The target is the Helicobacter flagellar protein FlgN, or possibly one domain of it: MLHQYLKDAICELKKLIELTQTDIADLSEAKNEVIFQRLPYKESLIKSFEQKKSLIDSAMVTLRDNNPQKSLSDLLDQEALDLLDELKIALKELKELNKGYAKSVYAVNEFYTSLLRKIVPHENNGYGGYAKPQQSFLTIQV

The starting design is a 66-residue minibinder: MNKEILKRIYKKAKQAERSNKLFVKYLQINALITDDDSVDDIIEEIKDFNKKLDKLLKKVEKELKK

Modelled complex:
Amino acid sequence: MLHQYLKDAICELKKLIELTQTDIADLSEAKNEVIFQRLPYKESLIKSFEQKKSLIDSAMVTLRDNNPQKSLSDLLDQEALDLLDELKIALKELKELNKGYAKSVYAVNEFYTSLLRKIVPHENNGYGGYAKPQQSFLTIQV
Amino acid sequence: MNKEILKRIYKKAKQAERSNKLFVKYLQINALITDDDSVDDIIEEIKDFNKKLDKLLKKVEKELKK
């Protein structure tokens, strides 16, 4: 019961990691539409993981309530301890990937900001906005 | 400004605004699973940029109607 909840949660996190890695690659190629098409599936994985996390948390509370004189590490066998460690490692990896993705999105937005400042005169009166638009959009790259 | 150039600016700005709304949603749901607020500043910067895009889009729409 607890072991299966942990295995399922880890499986869902590994799918989320793979999905986020794919999204990062697609963002670098400006394939935003494909990223957004996967978003409903990503949302369903997150919802399923949160359900498994709730089941894991409830099982852990029940173990502690039934054995108040023992530490949780004494109540769990080695497989459960190893799975919990694997779960923590997967969450840390996903967190770092999400930070990397956010930085990439920020870079895309800074590029758009720079581009618009060159094209739209008087948008920022105090920042030396672009007085004349560029003549060719072919020079806009990233 | 040439209207053809202005139409291209409008199209690209509209695409950027739509993409940014979806990126904000993406970042917000990811932050929930990791219990992480480290990307909140990035989310707010994108939202602020979208406010600027909306103002630009309204100005461009007026120019295209002339």

The site on FlgN is mostly helical. One stretch offers Phe36, Leu39, Ile46 and Phe49. Another runs from Leu94 to Ile119, mixing greasy and aromatic side chains with polar ones such as Asn109, Glu110 and Arg117, before ending in a loop. The binder meets this surface with two helices and the loop between them.

All structures and binding outcomes here are computer predictions, with no bench measurement behind them. Every change is made to the binder, and each design is compared with the current lead, initially the starting design.

Q: Leu27, in the first helix, rests against the target's Tyr101 and Ala102. What happens with Leu27 to Ser?

A: The design underperforms in silico, and the lead stays. The prediction cannot place the binder with confidence, so the new contacts are unknown. A small polar serine probably leaves this hydrophobic patch poorly covered.

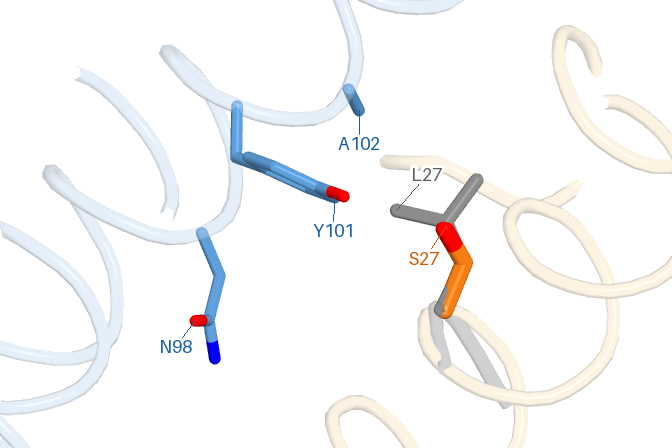
Leu27 to Ser, overlaid on the earlier pose near the target's Asn98, Tyr101 and Ala102, with the old side chain gray, the new one orange and target residues blue. Throughout, dashed lines are the polar contacts of just the one model drawn; the text follows the consensus of the predictions, so the two can differ.

Q: What about Arg18 to Lys, Glu45 to Met and Phe49 to Gln? Arg18, in the first helix, has no stable partner. In the second, Glu45 lies against the target's Tyr106 and Phe49 grazes its Asn109.

A: This design roughly ties the lead in silico and is dropped. Lys18 brushes the target's Phe36, Met45 keeps the Tyr106 contact, and Gln49 hydrogen-bonds to Asn109, Glu110 and the Tyr106 backbone. Those bonds bring no net gain in this combination.

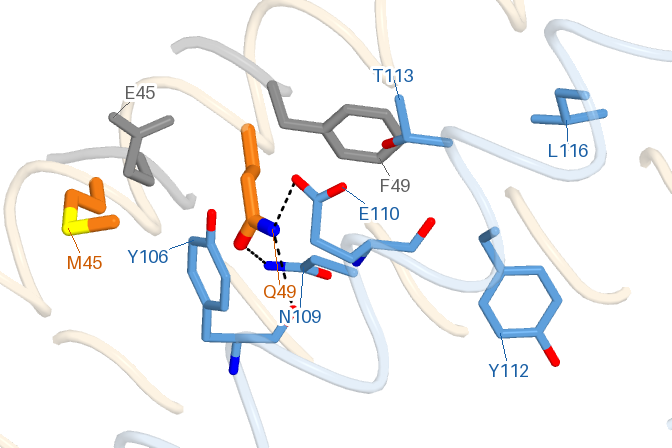
Phe49 to Gln and Glu45 to Met, near the target's Tyr106, Asn109 and Glu110.

Q: How does Phe49 to Gln fare alongside Leu27 to Phe and Asn30 to Gln? Leu27 covers the target's Tyr101 and Ala102, and Asn30, further along the first helix, hydrogen-bonds to its Asn98.

A: The combination outperforms the start by a wide margin in silico and becomes the current lead. Phe27 extends to the target's Val105, Gln30 touches Leu94 and Asn98, and Gln49 forms the same hydrogen bonds as before. Broader hydrophobic cover and better polar matching may both help, but no single change can take the credit.

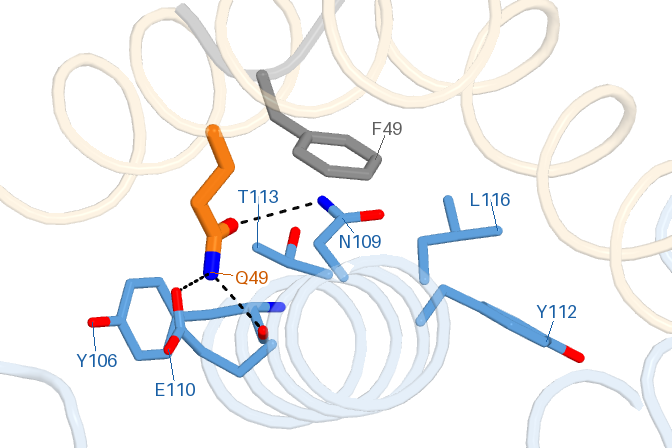
Phe49 to Gln, beside the target's Tyr106, Asn109 and Glu110.

Q: Lys52, in the second helix, sits close to the target's Arg117, also positive. What does Lys52 to Glu do?

A: It outperforms the lead in silico and is carried forward. Glu52 forms a salt bridge with the target's Arg117, so the likely explanation is that repulsion has given way to attraction.

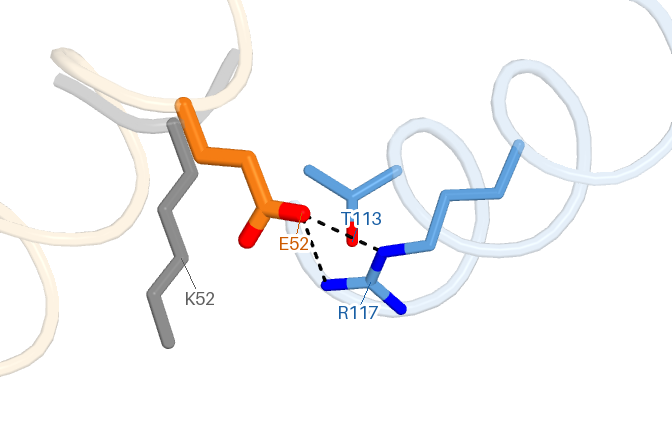
Lys52 to Glu, with the target's Thr113 and Arg117.

Q: Next come Leu6 to Tyr, Ile9 to Ala and Leu57 to Tyr. In the first helix, Leu6 meets the target's Ile119 and Ile9 meets Leu115 and Ile119, while Leu57 in the second touches Leu116. What is the result?

A: In silico, the design underperforms badly and is discarded. Tyr6 and Ala9 only skim the target, and Tyr57 has no lasting contact. Together the changes seem to loosen the fit around the target's Leu116 and Ile119.

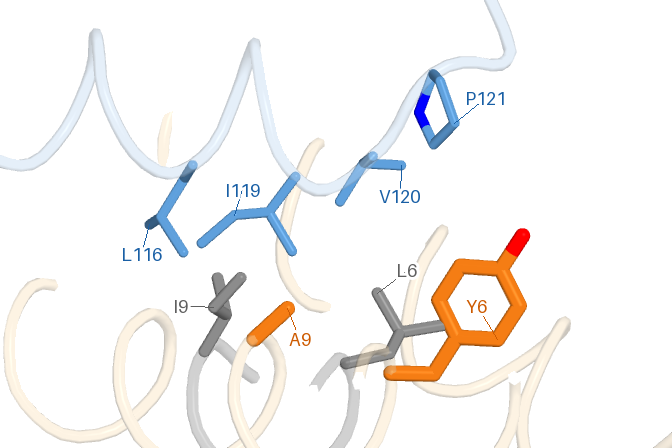
Ile9 to Ala and Leu6 to Tyr near the target's Leu116, Ile119 and Pro121, with the old binder overlaid on the new pose.

Q: Leu56, in the second helix, nestles against the target's Thr113, Leu116 and Arg117. How does Leu56 to Asn compare?

A: It heavily underperforms in silico, so Leu56 stays. Asn56 retains only the target's Leu116, and the binder's Leu53 loses Thr113. Asparagine is similar in size to leucine, but its polar amide is probably a poor match for this greasy spot.

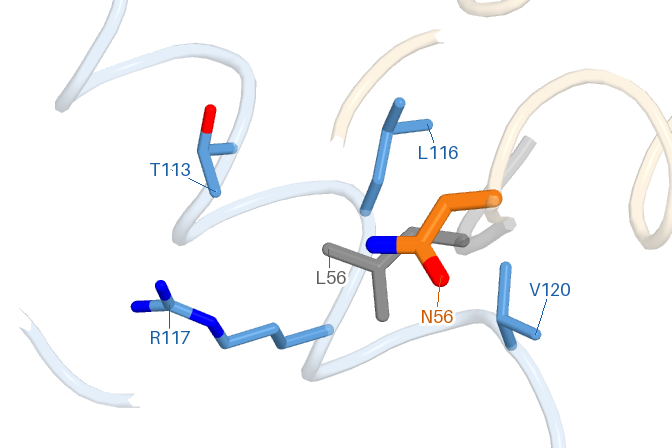
Leu56 to Asn, among the target's Thr113, Leu116, Arg117 and Val120.

Q: What follows from Lys12 to Leu, Phe27 to Asp and Gln30 to His, all in the first helix? Their present partners on the target are Tyr112 for Lys12; Tyr101, Ala102 and Val105 for Phe27; and Asn98 for Gln30.

A: The design underperforms by a long way in silico and is set aside. The pose shifts. Leu12 adds the target's Glu33 and Phe36, and His30 hydrogen-bonds to Asn98, but Asp27 makes no consistent contact. A charge facing the hydrophobic patch is a plausible culprit, in line with the serine result, though the changes cannot be separated.

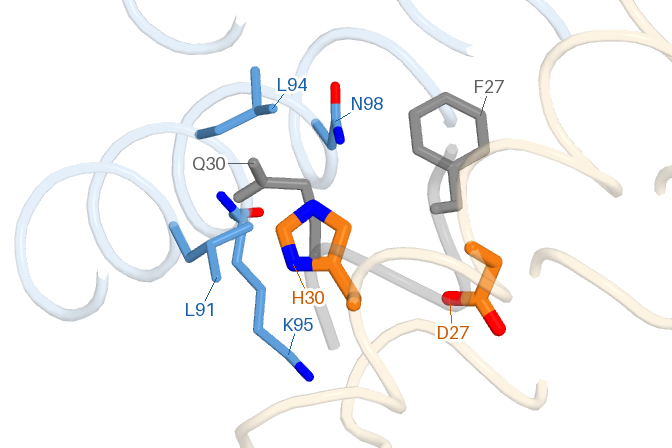
Gln30 to His and Phe27 to Asp near the target's Leu94, Lys95 and Asn98, with the old binder overlaid on the new pose.

Q: Glu45 leans on the target's Tyr106. Where does Glu45 to Phe land?

A: Far behind: it underperforms in silico, and Glu45 is kept. Phe45 still touches the target's Tyr106, while the binder's Gln49 loses its hydrogen bond to Asn109. The ring may disturb that polar network, although the contacts hardly explain so large a drop.

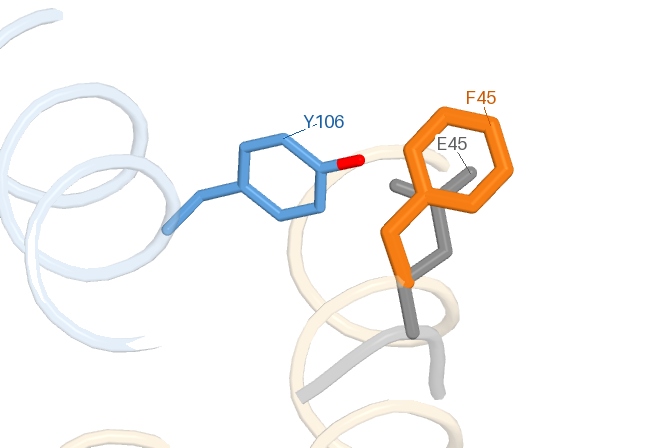
Glu45 to Phe, next to the target's Tyr106.

Q: How about Lys12 to Thr, Glu52 to Tyr and Lys55 to Arg? Lys12 touches the target's Tyr112, Glu52 pairs with its Arg117, and Lys55, in the second helix, has no regular partner.

A: The trio sharply underperforms in silico, leaving the lead in place. Thr12 keeps the target's Tyr112 and Arg55 remains unengaged. Tyr52 touches Thr113 and Tyr130 and hydrogen-bonds to Arg117. Giving up the charge pair may cost more than these contacts return, but the other changes could share the blame.

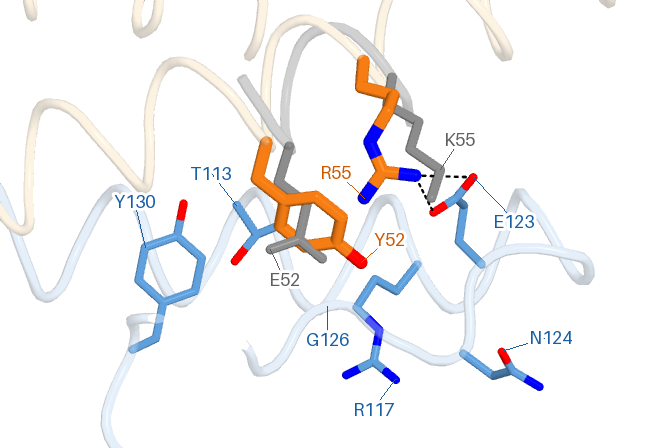
Glu52 to Tyr and Lys55 to Arg, near the target's Thr113, Arg117 and Tyr130.

Q: What do Ile9 to Val, Ala16 to Ile and Ser19 to Asp do in the first helix? Ile9 contacts the target's Leu115 and Ile119, Ala16 its Tyr112, and Ser19 touches Phe36 while hydrogen-bonding to Asn32.

A: Together they outperform in silico, giving a new lead. Val9 sits against the target's Leu116 and Ile119, Ile16 reaches Asn109 as well as Tyr112, and Asp19 preserves the serine's contacts. Isoleucine may fill space that alanine left open, though its contribution is not isolated.

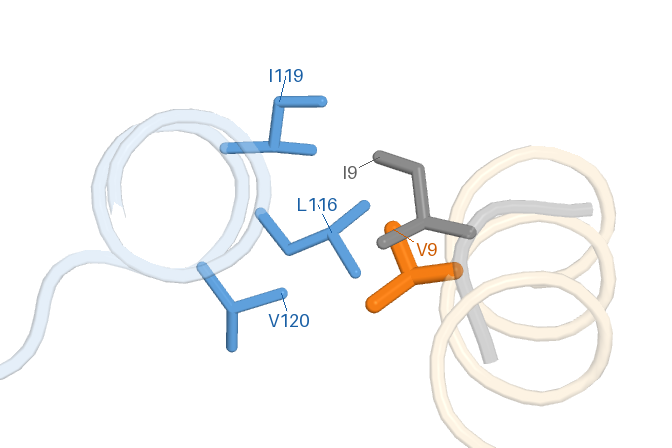
Ile9 to Val by the target's Leu116, Ile119 and Val120, with the old binder overlaid on the new pose.

Q: Now take Ile16 to Thr, Glu45 to Lys and Gln49 to Arg. Ile16 touches the target's Asn109 and Tyr112, Glu45 its Tyr106, and Gln49 hydrogen-bonds to Glu110 and the Tyr106 backbone. How does this set do?

A: It underperforms in silico and is not kept. Thr16 loses the target's Asn109, as does the binder's Asn20, while Lys45 stays on Tyr106. Arg49 gains a salt bridge with Glu110 but also approaches the positive Arg117. That repulsion and the lost contacts could outweigh the new pairing.

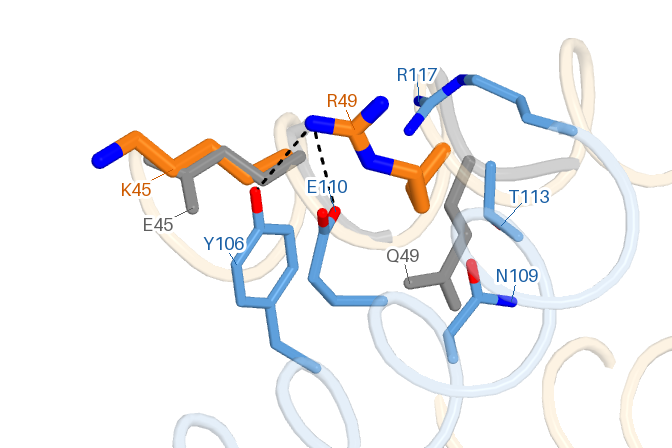
Gln49 to Arg and Glu45 to Lys, with the target's Tyr106, Glu110 and Arg117.

Q: Phe27 spans the target's Tyr101, Ala102 and Val105. What does the reversal, Phe27 to Leu, show?

A: The two run about level in silico, and the lead keeps Phe27. Leu27 gives up the target's Val105 but holds Tyr101 and Ala102, and its backbone hydrogen-bonds to Asn98. A sizeable hydrophobic side chain appears sufficient here, aromatic or not.

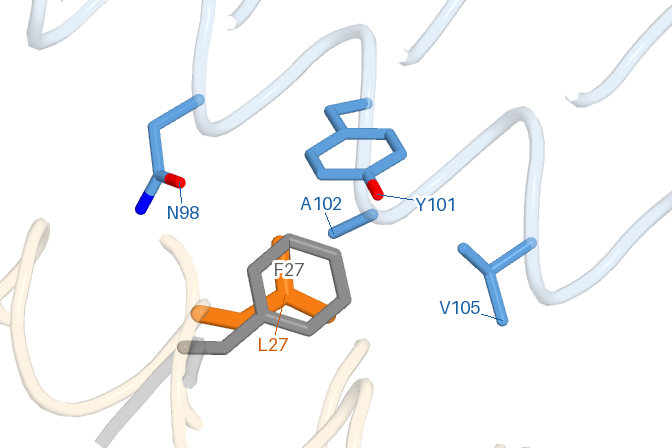
Phe27 to Leu, facing the target's Asn98, Tyr101, Ala102 and Val105.

Q: Asp35, in the loop between the binder's helices, makes no persistent target contact. What comes of Asp35 to Pro?

A: This design outperforms in silico and takes over as lead. The Pro35 backbone hydrogen-bonds to the target's Lys95, and elsewhere the binder's Arg18 gains a salt bridge with Glu33. Proline restricts backbone motion, so it may hold the loop in a shape that suits the site.

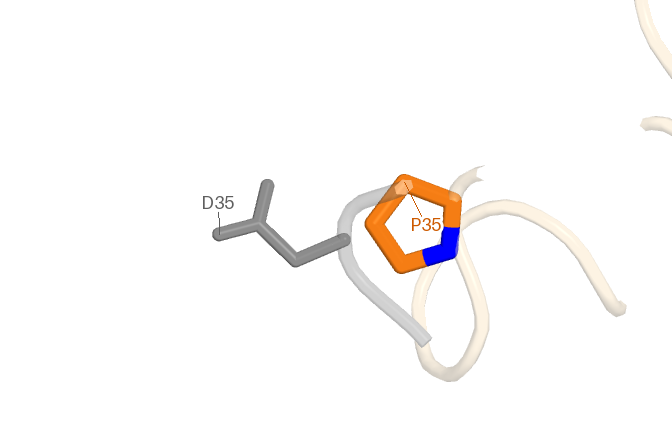
Asp35 to Pro, with no target residue near enough to be drawn.

Q: Leu22, in the first helix, lies against the target's Phe36. What is the effect of Leu22 to Val?

A: The design holds roughly even in silico, so Leu22 remains. Val22 still reaches the target's Phe36, which suggests that a smaller hydrophobic residue can do the same job.

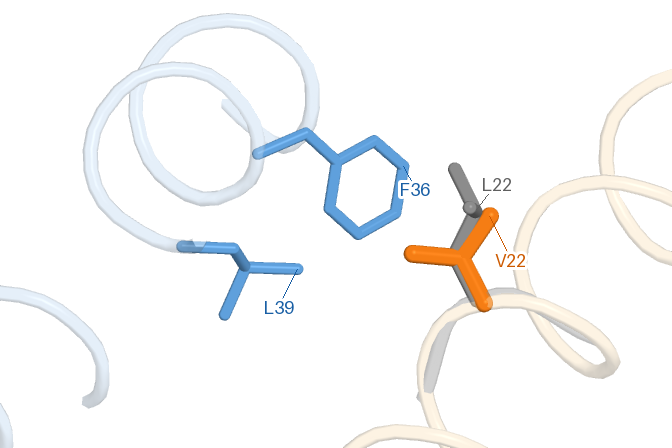
Leu22 to Val, beside the target's Phe36 and Leu39.

Q: Val9 touches the target's Leu116 and Ile119. How does Val9 to Tyr turn out?

A: The change underperforms in silico and is left behind. Tyr9 keeps the target's Ile119 but loses Leu116, and the binder's Lys12 and Met1 lose Leu116 and Pro121 respectively. The bulky ring probably fits this corner less well than a compact branched side chain.

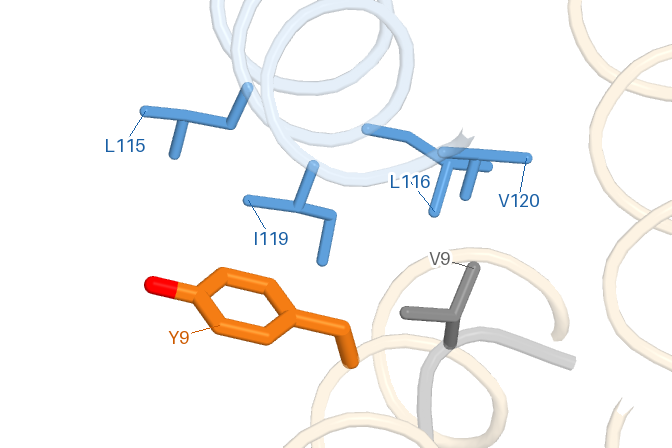
Val9 to Tyr, near the target's Leu115, Leu116, Ile119 and Val120.

Q: Phe23, in the first helix, contacts the target's Phe36, Tyr101 and Val105. What happens with Phe23 to Leu?

A: It underperforms severely in silico, and Phe23 stays. Leu23 touches only the target's Phe36. The ring seems to bridge the two stretches of the site, a span that leucine cannot cover.

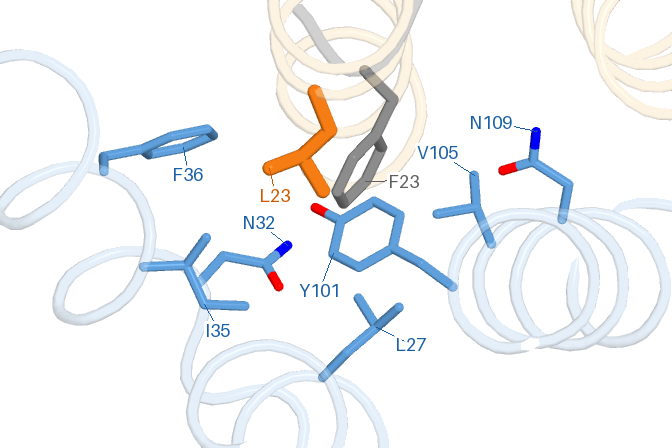
Phe23 to Leu, among the target's Phe36, Tyr101 and Val105.

The best design overall is the lead that gained Pro35. It also carries Val9, Ile16, Asp19, Phe27, Gln30, Gln49 and Glu52, and it far outperforms the start in silico, with a confidently predicted interface.

Its sequence is: MNKEILKRVYKKAKQIERDNKLFVKYFQIQALITPDDSVDDIIEEIKDQNKELDKLLKKVEKELKK

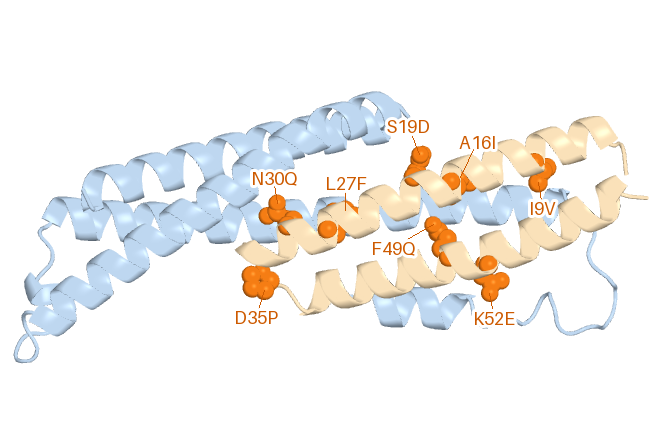
The final complex, with the target pale blue, the binder pale orange and side chains that differ from the start as orange spheres.

So what does FlgN want? The predictions favor hydrophobic anchors on the binder: phenylalanine at 23 across the target's Phe36, Tyr101 and Val105, leucine or phenylalanine at 27 over Tyr101 and Ala102, and leucine at 56 against Leu116. They lean toward a compact branched residue at 9 and accept leucine or valine at 22. Isoleucine at 16 and glutamine at 49, beside the target's Asn109, belong to the best design, though neither was tested alone.

The predictions also favor proline at binder position 35, glutamate over phenylalanine at 45, and glutamate over lysine at 52, although that residue's salt bridge to the target's Arg117 does not persist in the final model. They argue against polar residues at 27 or 56, a smaller side chain at 23, tyrosine at 9, and positive charge near the target's Arg117.